The target is a bacterial YCII-related domain-containing protein.

Target sequence: MENFMIAYYGGNQPSSKEEAMAQMGKWKTWVEGLGKIIVNPGTPLPISKIVTSTSVEVDNDPNAMKGFAVVRAESIEAAIEIAKSDPFLENGGKIRVSQMIEMT

Starting minibinder sequence: SILEELEEKFEEIAKKVKETIKKNGDDPDKMMEVLDEVSDLYKEVKKEGVSKILLKAVSDLIFQLIGIMLLRFPGLKDELEDKLDVIFDN

A model of the two together, with the target as the first chain:
């Protein structure tokens, strides 16, 4: 069992509060269905800055990472199958699945 | 500038959201208080009309907070739905 980062990109803004609640409800059911597989069900990243040797700027990229989750899986292939079932993908979202190396 | 002022308010509120989740994350009243603060900022950013990027960032935080609160406090579903009026009712 290894940890995998599920990084969230994009996604269309819901067009109504009813649609927003439906999307959140699907996400909630997905998280509950995974149970112990979920290490971190979602960490929002509301503030991002791009830092270079000469500047600090607000990240204006519409494709900036907006949040991430952490799941446990037997392999990256298993983590990809978990990500495929994430309702975030139904709304124009993209997910990056990354293996996390534990350094303990 | 007004944009810089609003960006600083967003950073302060995002810090308060983090602290509330850490210290009071199982207290629905405290979580609702910080959600209301983010919602007030959304109204201010929308009224000033100075940045679509900032407006989206604030609304994304509202959606994320409501999602977390729905997961932790499912009995608040109707109240959380009403909080979305700030985005959808103008």
């Amino acid at each position: 069992m290894e940890n995998f980062m599920i990084a969230y990109y994009g996604g269309n803004q819901p067009s109504s509060k009813e649609e927003a609640m439906a999307q959140m409800g699907k996400w909630k059911t997905w998280v509950e269905g995974l149970g112990k597989i979920i290490v971190n069900p979602g960490t929002p990243l509301p503030i991002s800055k791009i830092v270079t040797s000469t500047s600090v700027e607000v990240d204006n990229d519409p494709n900036a990472m907006k949040g991430f989750a952490v799941v446990r899986a037997e392999s990256i292939e298993a983590a990809i199958e978990i990500a495929k079932s994430d309702p975030f993908l139904e709304n124009g979202g993209k997910i990056r699945v990354s293996q996390m190396i534990e350094m303990t | 500038s007004i944009l810089e002022e609003l960006e600083e308010k967003f950073e302060e509120i995002a810090k308060k959201v983090k602290e509330t989740i850490k210290k009071n994350g199982d207290d629905p009243d405290k979580m609702m208080e910080v959600l209301d603060e983010v919602s007030d900022l959304y109204k201010e950013v929308k009224k000033e009309g100075v940045s679509k990027i900032l407006l989206k960032a604030v609304s994304d935080l509202i959606f994320q907070l409501i999602g977390i609160m729905l997961l932790r406090f499912p009995g608040l579903k109707d109240e959380l739905e009403d909080k979305l009026d700030v985005i959808f009712d103008n």

All structures and binding effects described here were predicted by computation, and none was measured.

## Candidate 1: I53K

The predicted outcome of I53K was no real change in binding. On binder helix 3, lysine rested against target N60 just as isoleucine had, suggesting that its long carbon stem was an adequate substitute. The starting sequence remained the working design.

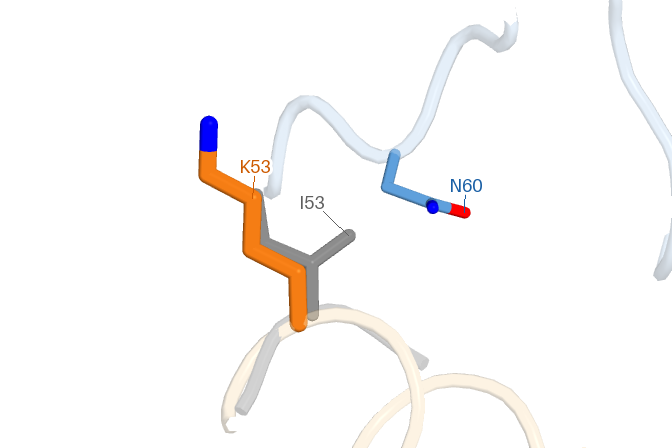
I53K beside target N60, with the old side chain in gray, the new one in orange and the target in blue. In every panel, a dashed line is a polar contact in that particular model; the text follows the consensus of the predictions, so the two can differ.

## Candidate 2: K56D + F88S

For K56D + F88S, binding was expected to fall sharply. Aspartate removed a positive charge near target K66, in principle a relief. However, F88 on binder helix 4 had covered target P14, S15, S16 and K17, whereas serine kept only S16 and a hydrogen bond to the K17 backbone. Losing the ring may have outweighed any electrostatic benefit.

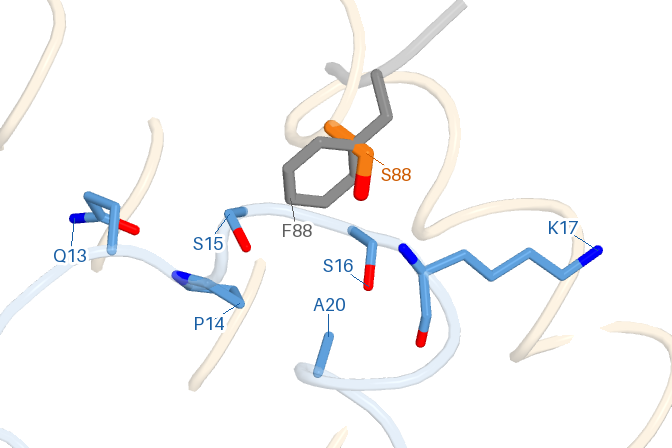
F88S with target Q13 through K17 and A20.

## Candidate 3: E7R + E81N

The bottom line on E7R + E81N was essentially unaffected binding in the prediction. Position 7, on binder helix 1, only grazed the target with either charge. On helix 4, asparagine 81 kept target M21 and lost K17, but also removed a negative charge near target E18, so the effects may have cancelled. Neither mutation was kept.

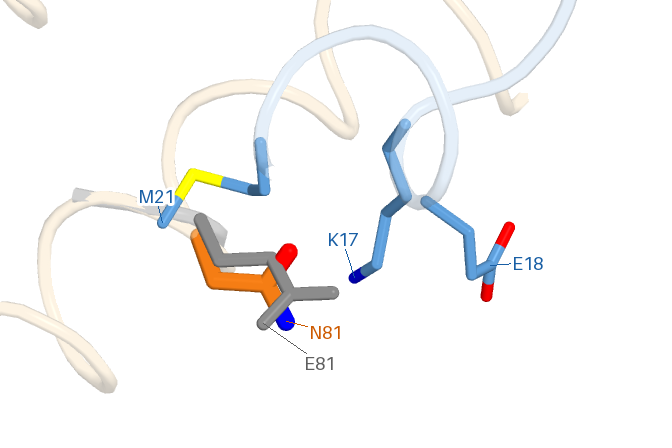
E81N with target K17, E18 and M21.

## Candidate 4: D60E + L70V

The D60E + L70V variant's modelled engagement with the target faded. On binder helix 3, position 60 traded its salt bridge with target K66 for a hydrogen bond to Q13. Binder L70 had nestled against target M21, M24 and K28, a helical surface that the shorter valine hardly reached. Either change could have been responsible.

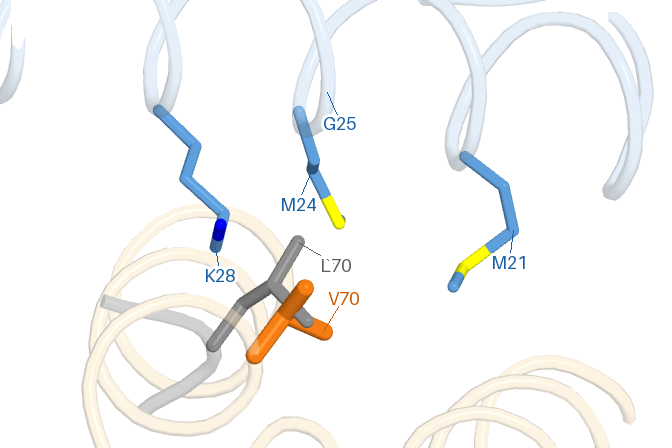
L70V with target M21, M24, G25 and K28.

## Candidate 5: D82V + L84F

With D82V + L84F, the binder ended up with far worse predicted binding. Position 82 lost only a glancing contact with target K17. Also on helix 4, phenylalanine 84 met target K17 and A20, where leucine had met K17 and M21. Binder F88 meanwhile lost target P14, S15 and S16, suggesting that the added bulk displaced its neighbour.

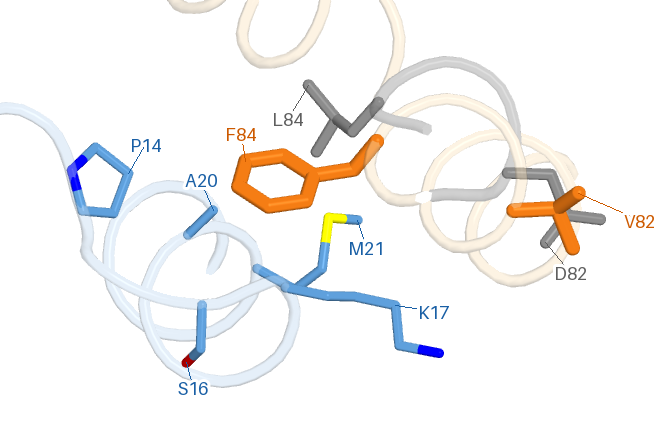
D82V + L84F with target P14, S16, K17, A20 and M21.

## Candidate 6: G67A + E81D

The computed outcome of G67A + E81D was a loss of binding. Alanine on binder helix 3 settled against target M24 and W27, which glycine had only skimmed, and aspartate formed a salt bridge with target K17. Both looked attractive, although binder D60 lost its bridge to target K66. The contacts did not clearly explain the decline.

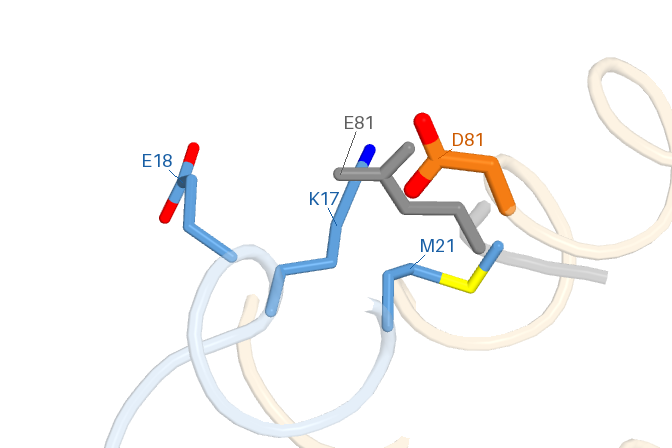
E81D with target K17, E18 and M21.

## Candidate 7: F63V + F88Q

For F63V + F88Q, binding was expected to drop steeply. F63 on binder helix 3 had spanned target Q13, P14, A20 and M24, but valine reached only M24. Glutamine 88 gave up target P14 and S15. Together the rings had probably buried this loop, though their separate contributions were unresolved.

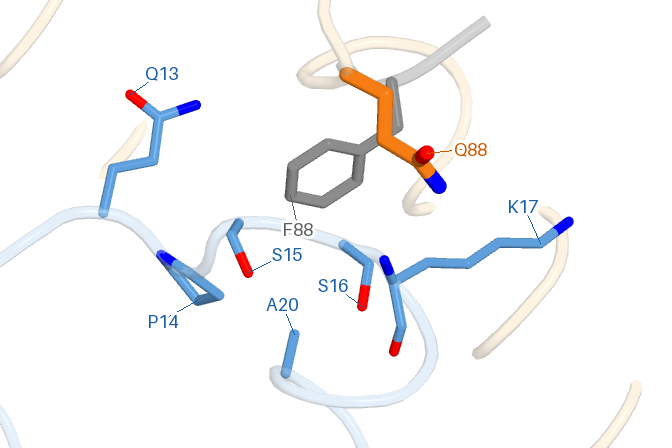
F88Q with target Q13 through K17 and A20.

## Candidate 8: L61H + E81F

The verdict on L61H + E81F was much poorer predicted binding. L61 on binder helix 3 had touched target P46, while binder E81 had lain against target K17 and M21. The variant could not be placed reliably, so its contacts were unknown. A polar histidine facing nonpolar proline was one possible cause.

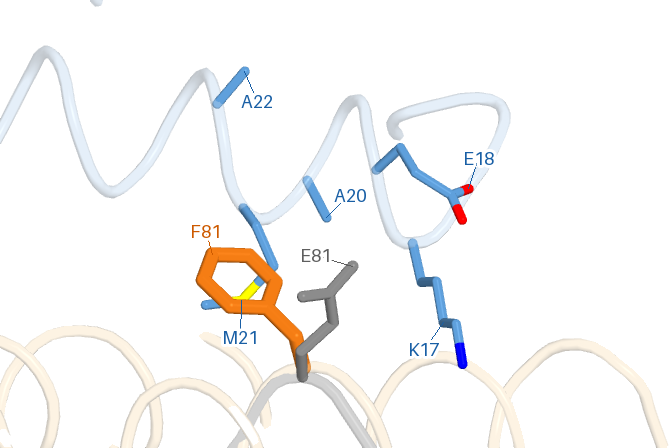
E81F laid onto the earlier design's pose, near target K17, E18 and M21.

## Candidate 9: L70K

The L70K variant's engagement was predicted to fade greatly, and no dependable bound arrangement emerged. Replacing leucine would have put a positive charge beside the target's nonpolar M21 and M24 and positive K28, plausibly a mismatch on both grounds.

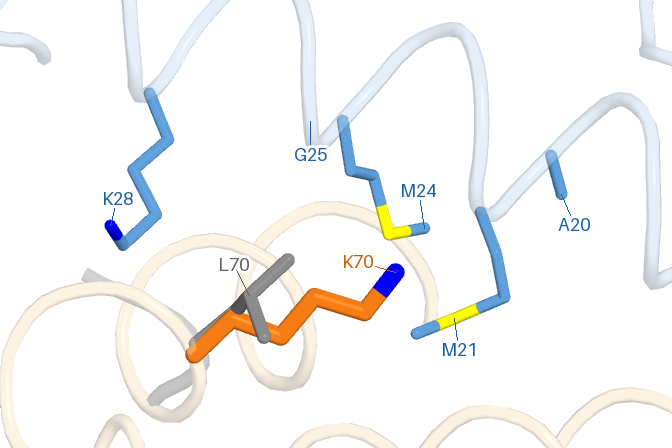
L70K laid onto the earlier design's pose, near target M21, M24 and K28.

## Candidate 10: L70S

As for L70S, the binder ended up binding worse in the model. Serine lost target M21 and M24 and only brushed K28. The penalty was milder than for lysine, suggesting that leaving this patch uncovered cost less than placing a positive charge on it.

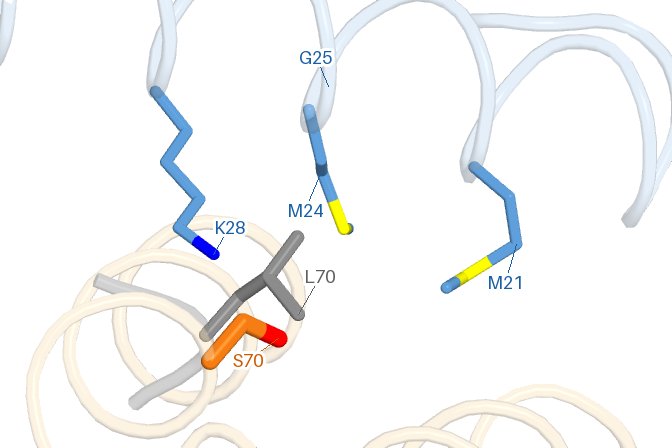
L70S with target M21, M24, G25 and K28.

## Candidate 11: E81H

The predicted outcome of E81H was weaker binding. Histidine retained target K17 and M21 and removed the like-charge pairing with target E18, so the local contacts did not explain the result. Farther away, binder D60 lost its salt bridge to target K66.

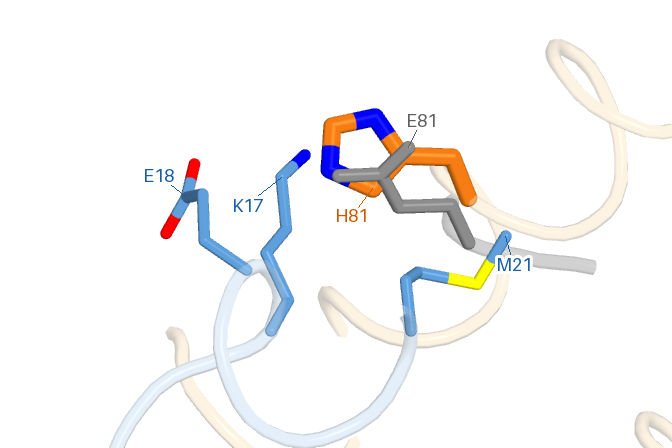
E81H with target K17, E18 and M21.

## Candidate 12: Q64W

For Q64W, binding was expected to rise. Glutamine on binder helix 3 had touched target P44 and hydrogen-bonded to the K66 backbone. Tryptophan kept P44 and bonded to the backbone of target G42 instead, while binder A57 gained target P46 and I47. A broad ring probably suited this proline-rich loop, enough to offset lost salt bridges from binder E11 and D60 to target K49 and K66. This became the working design.

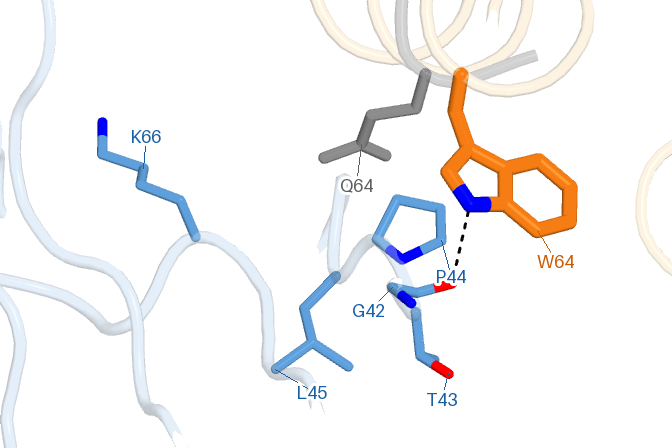
Q64W with target G42, T43, P44, L45 and K66.

## Candidate 13: L71R

The bottom line on L71R was poorer computed binding than the new working design. Leucine on binder helix 3 had contacted target W27, V31 and E32. Arginine kept only V31 and met target K28, apparently exchanging hydrophobic contact for an unfavorable positive neighbour.

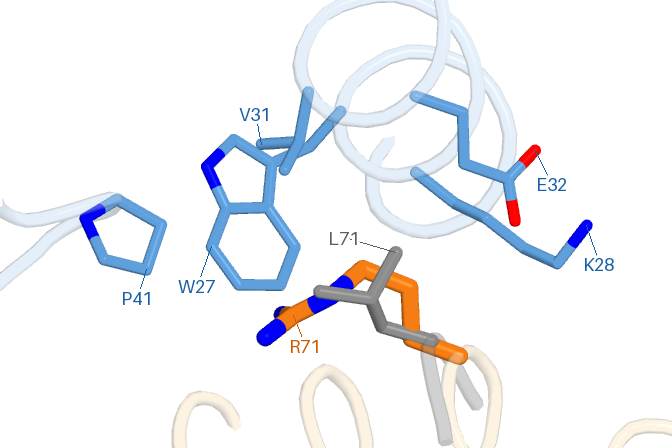
L71R with target W27, K28, V31, E32 and P41.

## Candidate 14: G67A

The G67A variant's modelled engagement remained steady. The added methyl group again reached target M24 and W27, while binder A57 lost target I47, and the mutation was not kept. This pointed toward E81D as the liability in candidate 6, although that design had lacked W64.

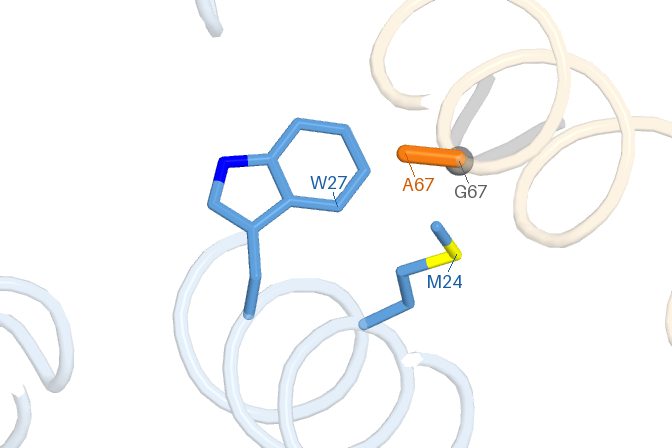
G67A with target M24 and W27.

## Candidate 15: L71H + E81K

With L71H + E81K, predicted binding ended up far worse, and the binder's placement was too uncertain to assign contacts. Histidine may have been too polar for leucine's site at target W27 and V31, and lysine may have been repelled by target K17, where glutamate had rested.

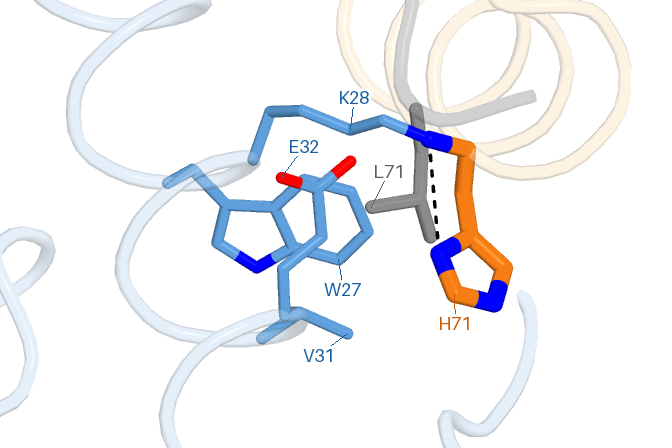
L71H laid onto the earlier design's pose, near target W27, K28, V31 and E32.

## Candidate 16: K56Y + L70W

The predicted outcome of K56Y + L70W was a gain in binding. On binder helix 3, tyrosine removed the positive charge near target K66 and made a backbone hydrogen bond with target Q13. Tryptophan extended leucine's coverage of target M21 and M24 to G25 and K28, consistent with a preference for large hydrophobic residues there. Binder E11 also regained target I47 and K49, while binder A57 lost target P46 and I47. Neither mutation was tested alone, and both joined the working design.

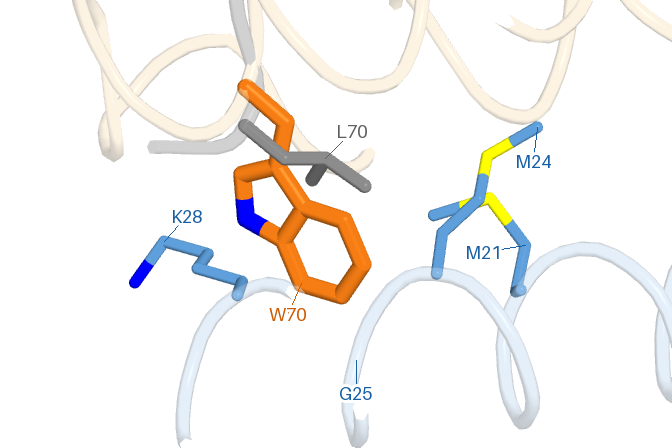
L70W with target M21, M24, G25 and K28.

## What the target wants from a binder

The best design carried K56Y + Q64W + L70W and was predicted to bind far better than the start, with a confidently modelled interface.

Final sequence: SILEELEEKFEEIAKKVKETIKKNGDDPDKMMEVLDEVSDLYKEVKKEGVSKILLYAVSDLIFWLIGIMWLRFPGLKDELEDKLDVIFDN

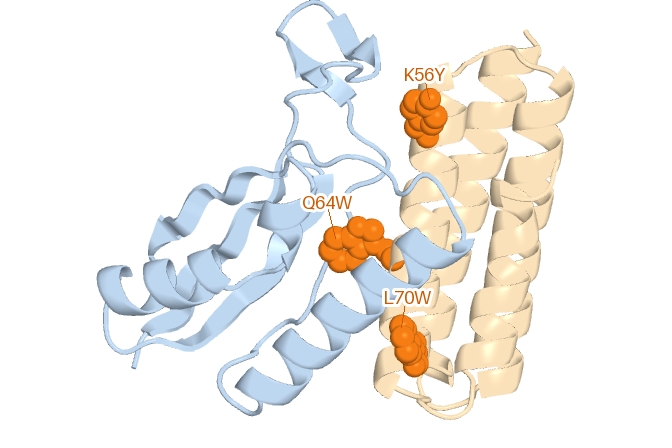
The final complex, with the target in pale blue, the binder in pale orange and the mutated side chains as orange spheres.

The predictions favored large hydrophobic side chains along binder helix 3. The clearest case was tryptophan at 64, against the target's G42 to P44 loop. Tryptophan at 70, introduced alongside tyrosine at 56, covered target M21 and M24, and leucine at 71 suited target W27 and V31. Paired mutations also supported keeping binder F63 and F88 over the loop around target P14, with leucine at 84 and, less certainly, at 61.

Around this core, the final model placed binder F10 against target P46 and I47, with salt bridges from binder E11 to target K49, D60 to target K66, and D82 and D85 to target K17. No variant that replaced binder E81 improved predicted binding, despite its proximity to target E18.

The predictions argued against small or positively charged residues at binder position 70, arginine at 71, shrinking the phenylalanines and crowding position 84. They favored covering more of the target's nonpolar surface while preserving the aromatic contacts already in place.